The starting design is an antibody Fv directed at an ArnR1-like winged helix-turn-helix domain-containing protein from Methanomicrobia.

Target sequence: MNTEGMPLWKGTLDIPPKIGDDTKKMKRGVSTRSRWEIIQDILDVIVTTENRAKKTRIMKMAYLDWKNFQRHFGFLIDSGFIVEIDDPSEGTVYGLTRRGKELRSKLKDLELVVSV

Starting Fv: VH: EVKLEESGAELVRPGASVTLSCAASGYTFTDHLMHWVKQPPVGGLEWIGTLHPEKGATAYNQNFKGRATLTADKSSSTAYMELRSLTSEDSAVYYCTRGSPLPSPDGVYTALEYWGQGTSVTVSS VL: DIQMTQSPSSLSASLGGKVTITCQSSQDIRFVVGWYQHKPGKGPRLLIHYADELGPDIPSRFSGSGSGRDYSFSISNLEPEDTATYYCLQLRKFPYTFGAGTKLELK

The two are predicted to dock like this:
């Protein structure tokens, strides 16, 4: 089932942290993820942290450096997939909107289709 | 059938304190933030503060800092607001309102979705 | 603090018509705005949240739009029950702040 037969790095490759695109590092998809894999990982972290993770925790659990994180996270907020929530005990935390949950679901469906 | 039932009208003298209550039912009390909002007789609505009913954490509007205290009793599913050092400017209707859900796998909701009926406070000499 | 500038302050409109109310925030609020209906003697009622999403059991003749600092709220097919005061509210950051309100009267 979960094989990596799909060449996910080509055409959709986003910048891995501090490493050039043609580097031969054989990280299992963490440092050479496509833009959509990175987005999926961010959305999954938010769900795993029950819609209340702080920004830095999301970045760390999604294995992103600051610049990649800001680009993708900023897109998700600006597009209405992620919302900022004030919490009196935790400060600013982040959760998925209805559109964010739909995006995550569609990315999961796409992953299943292309991994068969 | 979410309900927020607020305590009855209050008539108080300047300088006194008042404690208002908001009894919640129809949902898990500790799963949602609770907010308090002021409606003066003239003018619009003003947010007073927010209470995390499980942790007891609070955030206050600076206009009420030091005069307002938000608390909750989890066993009775009731939120309280104490307002101290009352002046005639505190004469208003005060609402409790249930806000954004606390963390859950079902996501978040950025709204003040359910409101109490309001408690009238009159401060008169 | 984020200031919400709501206009107009009052409106008079005909049954079956349409009205539009606006709010401008002093900072980008990233869609985190709601619209509330308030009638005397009752608590406010949520109509729209997150700029354009209907509240529960709210008819689609209520609508919202906007982004950044500029947000709009509309009521179409006006009914007598729509006589009320309407408020925008930002929940982007503490302190939460309301617009000054718009009084709507139907003829």
């Amino acid at each position: 089932m979960n094989t990596e037969g799909m060449p996910l790095w080509k055409g959709t490759l986003d910048i891995p942290p501090k490493i050039g695109d043609d580097t031969k590092k054989m990280k299992r998809g963490v440092s050479t993820r496509s833009r959509w894999e990175i987005i999926q990982d961010i959305l999954d972290v938010i769900v795993t942290t029950e819609n209340r993770a702080k920004k830095t925790r999301i970045m760390k659990m999604a294995y992103l450096d600051w610049k990649n994180f800001q680009r993708h996270f900023g897109f998700l907020i600006d597009s209405g997939f992620i919302v900022e929530i004030d919490d009196p005990s935790e400060g600013t935390v982040y959760g998925l909107t209805r559109r964010g949950k739909e995006l995550r679901s569609k990315l999961k469906d796409l992953e299943l289709v292309v991994s068969v | 059938e979410v309900k927020l039932e607020e305590s009855g009208a209050e008539l108080v003298r300047p300088g006194a304190s008042v404690t208002l209550s908001c009894a919640a039912s129809g949902y898990t009390f500790t799963d949602h933030l609770m907010h308090w909002v002021k409606q003066p007789p003239v003018g619009g609505l003003e947010w007073i503060g927010t209470l995390h009913p499980e942790k007891g954490a609070t955030a206050y509007n600076q206009n009420f800092k030091g005069r307002a205290t938000l608390t909750a009793d989890k066993s009775s599913s009731t939120a309280y607001m104490e307002l101290r050092s009352l002046t005639s400017e505190d004469s208003a209707v005060y609402y409790c309102t249930r806000g954004s859900p606390l963390p859950s796998p079902d996501g978040v909701y950025t709204a003040l979705e359910y409101w109490g009926q309001g408690t009238s406070v009159t401060v008169s000499s | 603090d984020i200031q919400m500038t709501q206009s107009p302050s009052s409106l008079s409109a005909s049954l079956g018509g349409k009205v539009t109310i606006t709010c401008q925030s002093s900072q980008d609020i990233r869609f985190v705005v709601g619209w509330y209906q308030h009638k005397p003697g009752k608590g406010p009622r949520l109509l729209i949240h997150y700029a354009d999403e209907l509240g529960p059991d709210i008819p689609s003749r209520f609508s919202g739009s906007g982004s950044g600092r500029d947000y709009s709220f509309s009521i179409s097919n006006l009914e007598p029950e729509d006589t009320a005061t309407y408020y925008c509210l930002q929940l982007r950051k503490f302190p939460y702040t309301f617009g000054a309100g718009t009084k709507l009267e139907l003829k």

The prefixes H: and L: mark the binder's heavy and light chains, and target residues have no prefix. Numbering is sequential along each chain. All structures and binding outcomes here are computed predictions, not measurements.

H:Leu33, H:Thr50 and H:Ala57 gather around the target's Pro88, and H:Lys55 pairs with Glu90. CDR-H3 runs from the Glu50–Arg52 loop across Val83 and Ile85 to Lys101. The light chain contributes salt bridges to Asp78, Glu84 and Arg98, along with aromatic contacts from L:Phe31, L:Tyr50 and L:Phe94. Each mutant is built on and compared with the template, meaning the best design so far.

## Mutant 1: H:Thr58

For the mutant with leucine in place of H:Thr58, predicted affinity declines. This CDR-H2 threonine only grazes Pro88, and the mutant cannot be placed reliably on the target. So slight a contact does not explain the loss, and the starting design remains the template.

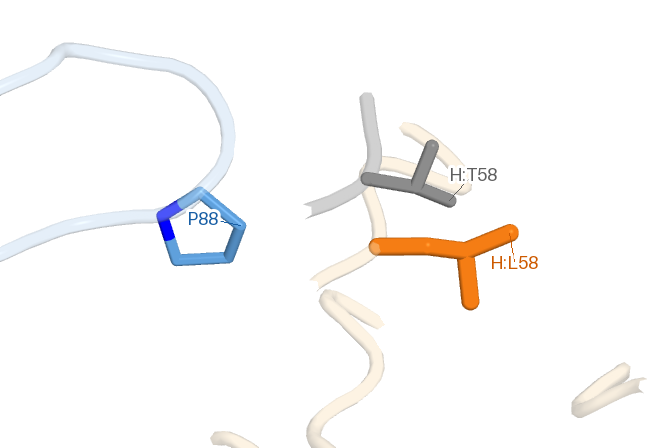
Leucine in place of H:Thr58 near Pro88, with the old side chain gray, the new one orange and target residues blue. Only one of the repeated predictions is pictured each time, with dashes for its possible hydrogen bonds; the description keeps to bonds found in a majority of the models.

## Mutant 2: H:Leu102 and H:Gly107

Once valine is in place of H:Leu102 and threonine in place of H:Gly107, the binder is predicted to grip more tightly than the template. In CDR-H3, the leucine only brushes Asp87, whereas the valine packs against Arg52. The glycine skims Asn51 and Leu96, while the threonine rests on Thr97, Arg98 and Lys101.

H:Asp106 trades its backbone hydrogen bond to Lys101 for a salt bridge and gains a backbone hydrogen bond to Asn51. H:Lys55 no longer crowds the like-charged Arg52, although H:Thr110 loses Val83. A better-seated loop probably explains the gain, which cannot be assigned to either edit alone. Both are carried forward.

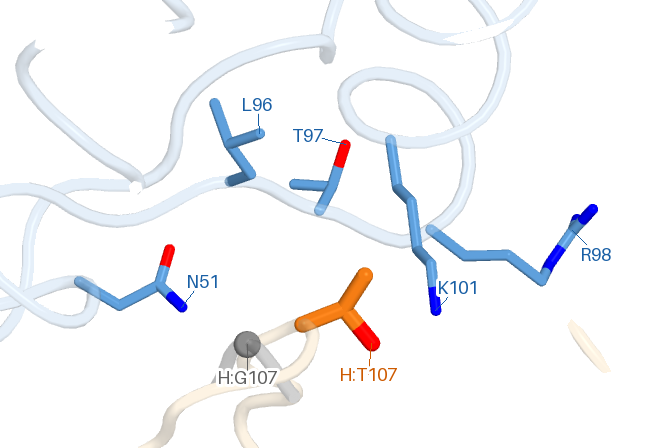
Threonine in place of H:Gly107, with Asn51, Leu96, Thr97, Arg98 and Lys101.

## Mutant 3: H:His52 and H:Ala57

With asparagine in place of H:His52 and serine in place of H:Ala57, predicted affinity is far lower. In the template's CDR-H2, the histidine lightly touches Asp87, Pro88 and Ser89, and the alanine packs against the last two. The mutant has no dependable binding pose. A hydroxyl may be unwelcome against the nonpolar proline ring, but either edit could be responsible. Neither is kept.

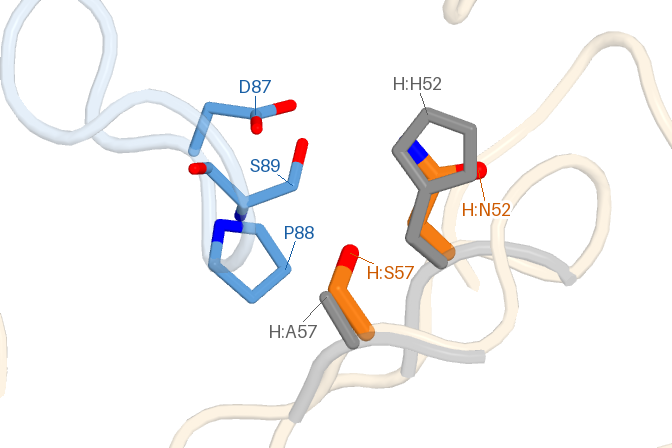
Asparagine in place of H:His52 and serine in place of H:Ala57, laid onto the earlier pose near Asp87, Pro88 and Ser89.

## Mutant 4: H:Thr50

With isoleucine in place of H:Thr50, the binder is predicted to hold the target more loosely. Both side chains pack against Pro88 from CDR-H2, and H:Val108 even gains a contact with Gly95, so the contacts do not account for the decline. Isoleucine may be too bulky here, or the hydroxyl may support the Fv itself. Threonine stays.

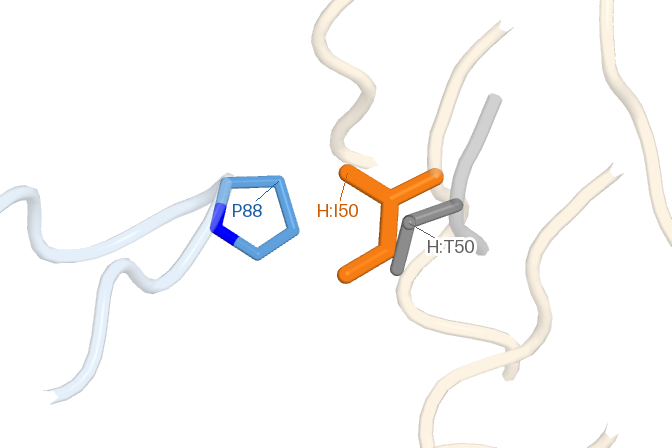
Isoleucine in place of H:Thr50 beside Pro88.

## Mutant 5: H:Ser104

Carrying glutamine in place of H:Ser104, the binder is essentially unchanged in predicted binding. This CDR-H3 position keeps its backbone hydrogen bond to Asn51 but loses the one to the Glu50 backbone. New packing of H:Thr107 on Leu96 and H:Val108 on Gly95 may compensate. The edit is not adopted.

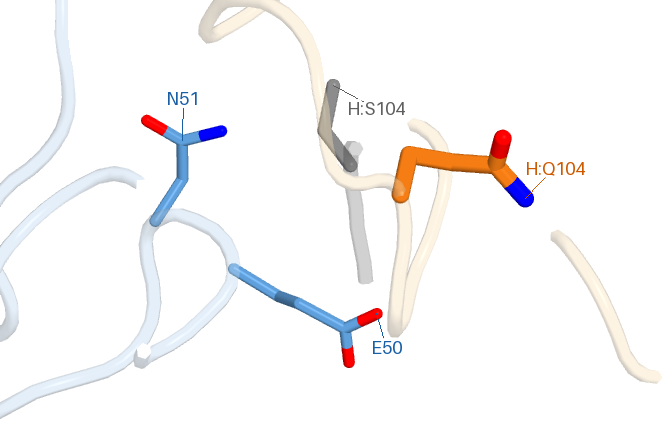
Glutamine in place of H:Ser104, with Glu50 and Asn51.

## Mutant 6: H:His52 and L:Phe94

As far as predicted binding goes, phenylalanine in place of H:His52 with alanine in place of L:Phe94 is strongly detrimental. In the template, L:Phe94 of CDR-L3 packs against Asp86 and Pro88 and makes a backbone hydrogen bond to Asp86, while the histidine barely reaches the target. The mutant settles into no reliable pose. Removing the light-chain ring is a plausible cause, though the edits are not separated. Both are dropped.

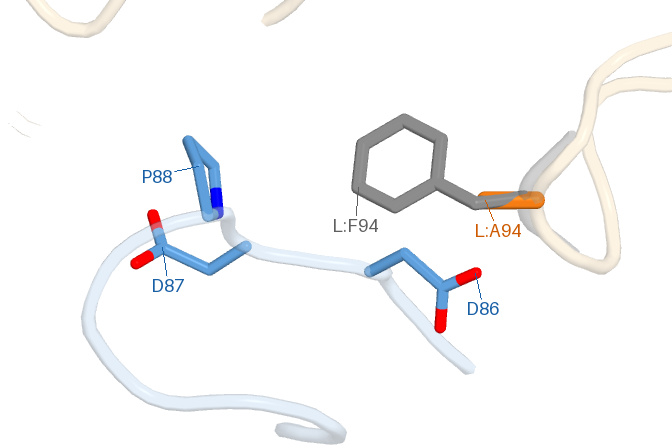
Alanine in place of L:Phe94, laid onto the earlier pose near Asp86, Asp87 and Pro88.

## Mutant 7: H:His52

For the mutant with tyrosine in place of H:His52, predicted affinity holds steady. Tyrosine grazes Pro88 and Ser89 much as histidine does, but misses Asp87. Elsewhere, H:Pro103 picks up Glu50 and H:Val108 picks up Gly95. Room for a larger ring here suggests that mutant 6 suffers mainly from its light-chain edit. Histidine is retained.

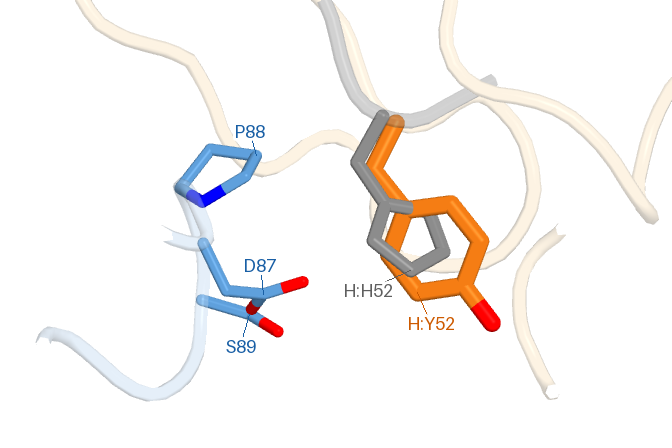
Tyrosine in place of H:His52, with Asp87, Pro88 and Ser89.

## Mutant 8: H:Thr58 and H:Pro101

Once leucine is in place of H:Thr58 and valine in place of H:Pro101, the binder is expected to grip far more loosely than the template. The original residues make only glancing contacts, with Pro88 and Arg52 respectively, and no convincing pose emerges for the mutant. The leucine is already unfavorable alone in mutant 1. Losing the proline may also loosen CDR-H3, but its share is unknown. Neither edit is kept.

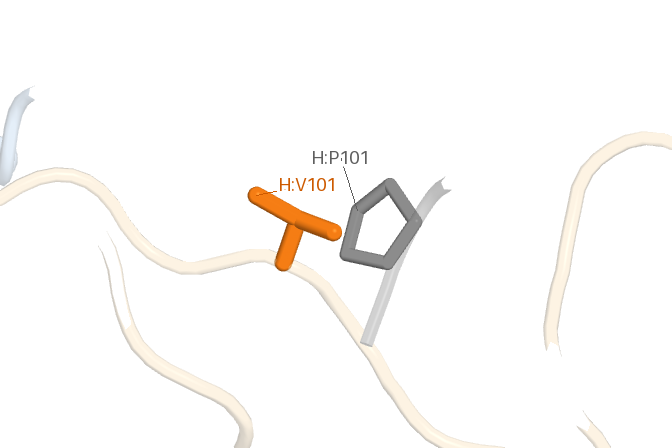
Valine in place of H:Pro101, laid onto the earlier pose, with no target residue close enough to be drawn.

## Mutant 9: L:Arg30

Once lysine is in place of L:Arg30, predicted affinity is higher. In the current template, this CDR-L1 arginine packs against Ile77 but has lost its initial salt bridge to Asp78. Lysine makes both contacts, perhaps because its slimmer tip reaches the carboxylate more easily while its aliphatic stem stays on the isoleucine. Packing also appears between H:Val108 and Gly95, H:Thr110 and Val83, and L:Glu53 and Arg98. This mutant becomes the template.

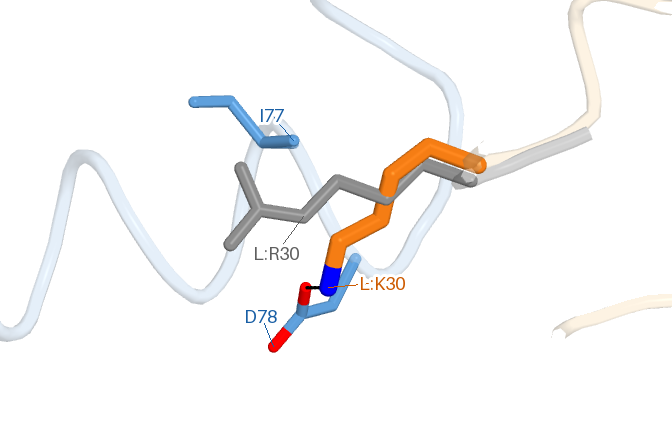
Lysine in place of L:Arg30, with Ile77 and Asp78.

## Mutant 10: H:Tyr109

With proline in place of H:Tyr109, the modelled binder holds the target more loosely. The tyrosine has no consistent target contact, whereas proline packs against Ile85 and H:Pro103 gains Arg52. However, H:Asp106 loses its bonds to Asn51 and Lys101, and H:Thr107 leaves Thr97. In this template, proline's constrained backbone seems to pull the neighboring CDR-H3 residues out of position. The edit is set aside.

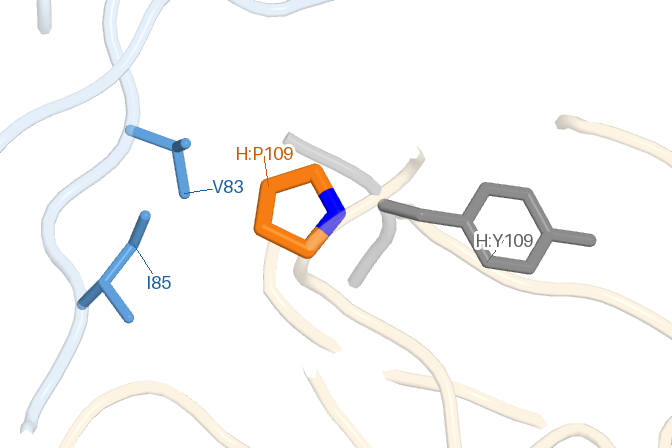
Proline in place of H:Tyr109, with Val83 and Ile85.

## Mutant 11: H:Pro101 and L:Tyr50

Carrying phenylalanine in place of both H:Pro101 and L:Tyr50, the binder is about level with the template in predicted binding. The proline's backbone hydrogen bond to Arg52 gives way to a faint contact, while H:Pro103 gains Arg52 and L:Phe31 gains Ser79. In CDR-L2, phenylalanine covers Gly80, Val83 and Thr97 just as tyrosine does, suggesting that the ring matters more than the hydroxyl. The template stands.

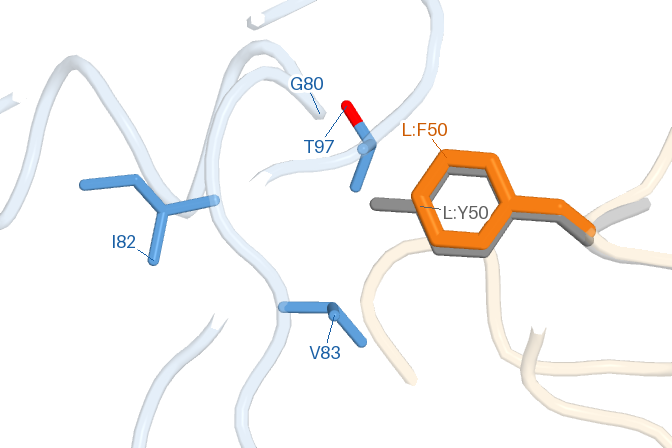
Phenylalanine in place of L:Tyr50, with Gly80, Ile82, Val83 and Thr97.

## Mutant 12: H:Ala59

For predicted binding, proline in place of H:Ala59 is detrimental. A light touch on Pro88 becomes full packing, and H:Pro103 and L:Phe31 gain contacts with Arg52 and Asp78 respectively. These additions do not explain the decline. Proline lacks a backbone amide hydrogen and may strain this end of CDR-H2. Alanine stays.

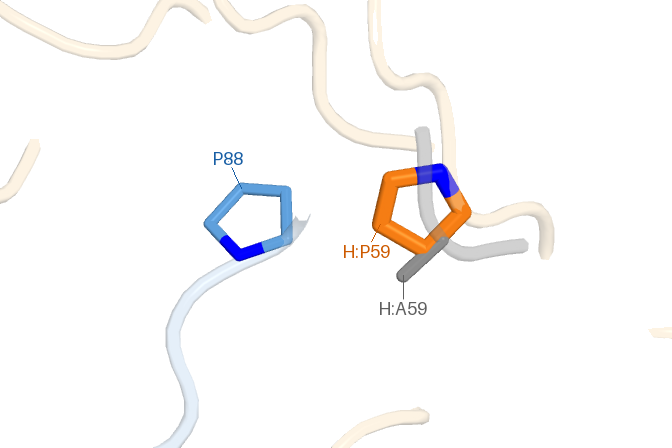
Proline in place of H:Ala59 beside Pro88.

## Mutant 13: H:Pro103

For the mutant with arginine in place of H:Pro103, predicted affinity improves. The proline only skims Glu50 and Arg52, whereas arginine packs against Glu50 and forms a salt bridge with it. No other contact changes, so the likely benefit is a long, positive side chain reaching this acidic loop residue. The edit is carried forward.

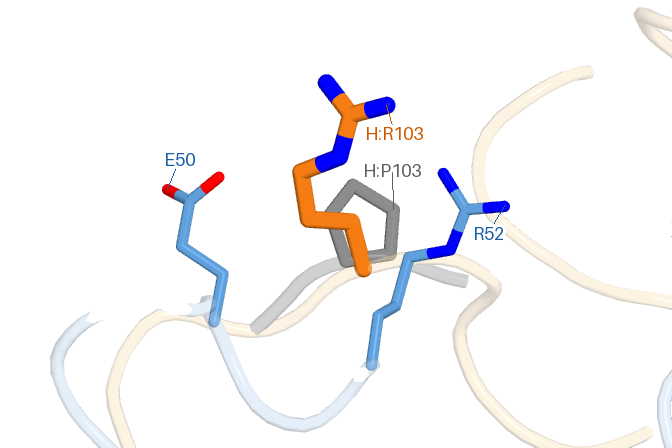
Arginine in place of H:Pro103, with Glu50 and Arg52.

## Mutant 14: H:Tyr109 and H:Thr110

Once proline is in place of H:Tyr109 and valine in place of H:Thr110, the binder is predicted to grip more tightly than the template. Neither tyrosine nor proline holds a steady target contact here. Valine packs against Val83 as threonine does, but swaps a hydroxyl for a methyl, which should suit that nonpolar strand residue.

The contacts lost in mutant 10 survive this time. Because the template now also carries H:Arg103, the difference cannot be credited to valine alone. Both edits join the template.

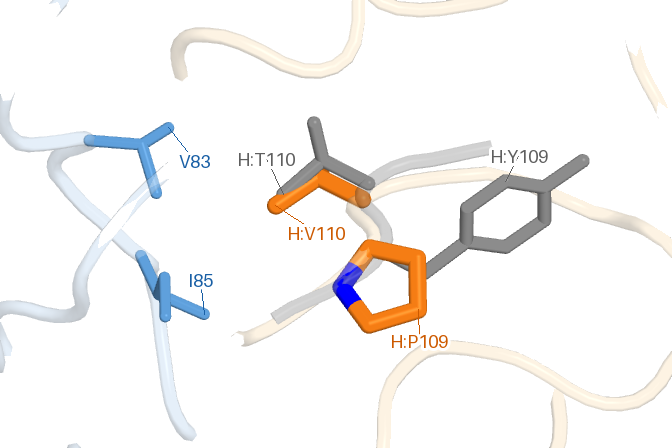
Proline in place of H:Tyr109 and valine in place of H:Thr110, with Val83 and Ile85.

## Mutant 15: H:Thr107 and L:Phe94

With glutamate in place of H:Thr107 and lysine in place of L:Phe94, predicted affinity is much lower. The threonine nestles against Leu96, Thr97 and Lys101, while glutamate touches only Arg98. Lysine still packs against Asp86 but loses the backbone hydrogen bond. Neither new charge forms a salt bridge despite an oppositely charged neighbor, so close fit appears to be sacrificed for no return. Both edits are discarded.

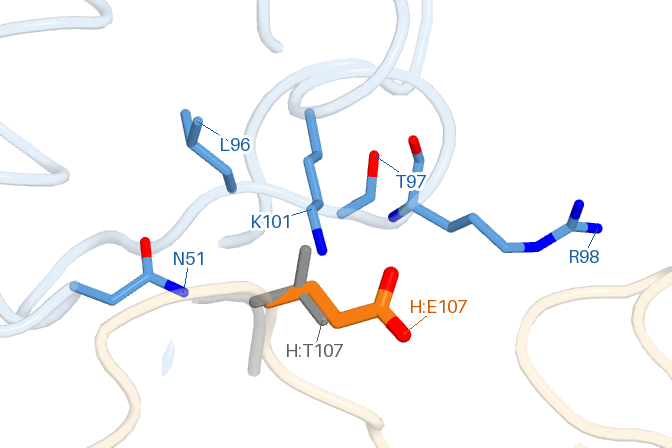
Glutamate in place of H:Thr107, with Asn51, Leu96, Thr97, Arg98 and Lys101.

## Mutant 16: H:Asp106 and L:Lys93

With histidine in place of H:Asp106 and leucine in place of L:Lys93, the binder is predicted to hold the target far more loosely. Histidine preserves the backbone hydrogen bond to Asn51 but gives up both the packing and the salt bridge with Lys101, while H:Arg103 gains Arg52. In CDR-L3, lysine and leucine alike barely reach Asp86. The lost charge pair is the likelier cause, although it is not tested alone. The template is unchanged.

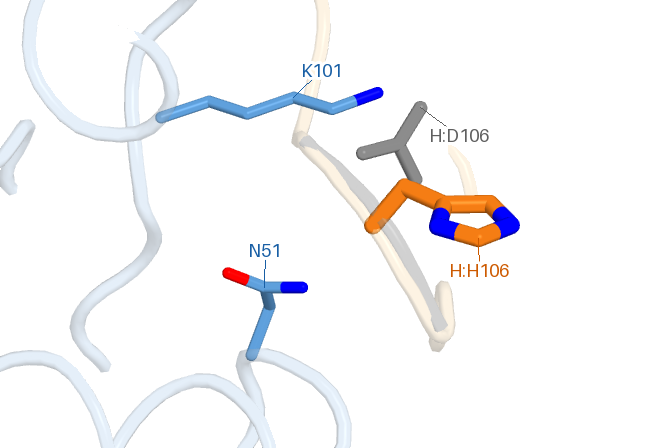
Histidine in place of H:Asp106, with Asn51 and Lys101.

## Mutant 17: L:Tyr50 and L:Phe94

Carrying threonine in place of L:Tyr50 and leucine in place of L:Phe94, the binder is impaired in predicted binding. Threonine keeps Thr97 but no longer spans Gly80 and Val83. Leucine packs against Asp86 without the backbone hydrogen bond. New links from L:Asp52 and L:Glu53 to Arg98, and from L:Phe31 to Ser79, apparently cannot offset the removal of two aromatic rings. Neither edit is kept.

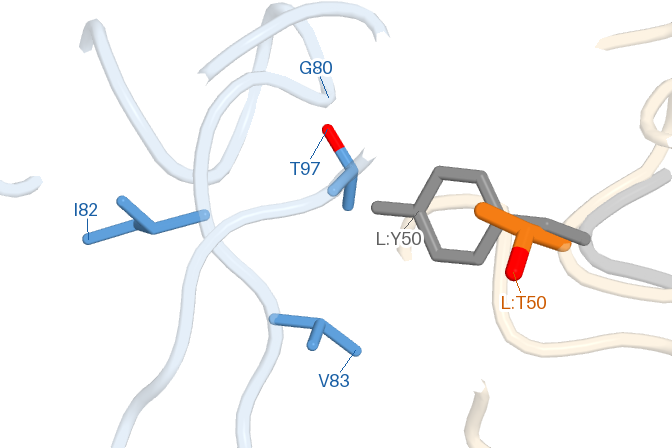
Threonine in place of L:Tyr50, with Gly80, Ile82, Val83 and Thr97.

## The final design and the target's preferences

The best design is mutant 14, which carries H:Val102, H:Arg103, H:Thr107, H:Pro109, H:Val110 and L:Lys30. Its interface is modelled with confidence, and its predicted binding is far better than that of the starting design.

Final Fv: VH: EVKLEESGAELVRPGASVTLSCAASGYTFTDHLMHWVKQPPVGGLEWIGTLHPEKGATAYNQNFKGRATLTADKSSSTAYMELRSLTSEDSAVYYCTRGSPVRSPDTVPVALEYWGQGTSVTVSS VL: DIQMTQSPSSLSASLGGKVTITCQSSQDIKFVVGWYQHKPGKGPRLLIHYADELGPDIPSRFSGSGSGRDYSFSISNLEPEDTATYYCLQLRKFPYTFGAGTKLELK

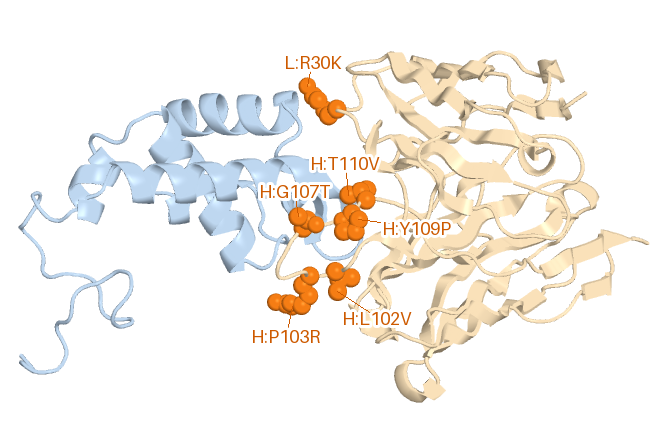
The final complex, with the target pale blue, the binder pale orange and side chains that differ from the start shown as orange spheres.

The predictions favor a closely seated CDR-H3, with backbone hydrogen bonds to the Glu50–Arg52 loop and Leu96. Compact side chains suit this loop: H:Val102 by Arg52, H:Thr107 against Leu96, Thr97 and Lys101, H:Val108 against Asn51 and Ile85, and H:Val110 on Val83. Several of these enter in pairs, so their individual worth is uncertain.

Charges are favored where they reach a partner, notably L:Lys30 with Asp78 and H:Asp106 with Lys101. Arginine is preferred to proline at H:103 beside Glu50, although the final model shows packing there without the salt bridge. H:Lys55, L:Glu53 and L:Arg92, all left unedited, pair with Glu90, Arg98 and Glu84.

The predictions also favor aromatic rings at L:50, over Gly80, Val83 and Thr97, and at L:94, against Asp86. Every mutant lacking one fares worse, though always with a second edit present. Around Pro88, they favor keeping the small residues H:Thr50, H:Ala57, H:Thr58 and H:Ala59. They argue against added bulk at those positions, against trading snug packing for unpaired charges, and against proline at H:109 where it costs the contacts of H:Asp106 and H:Thr107.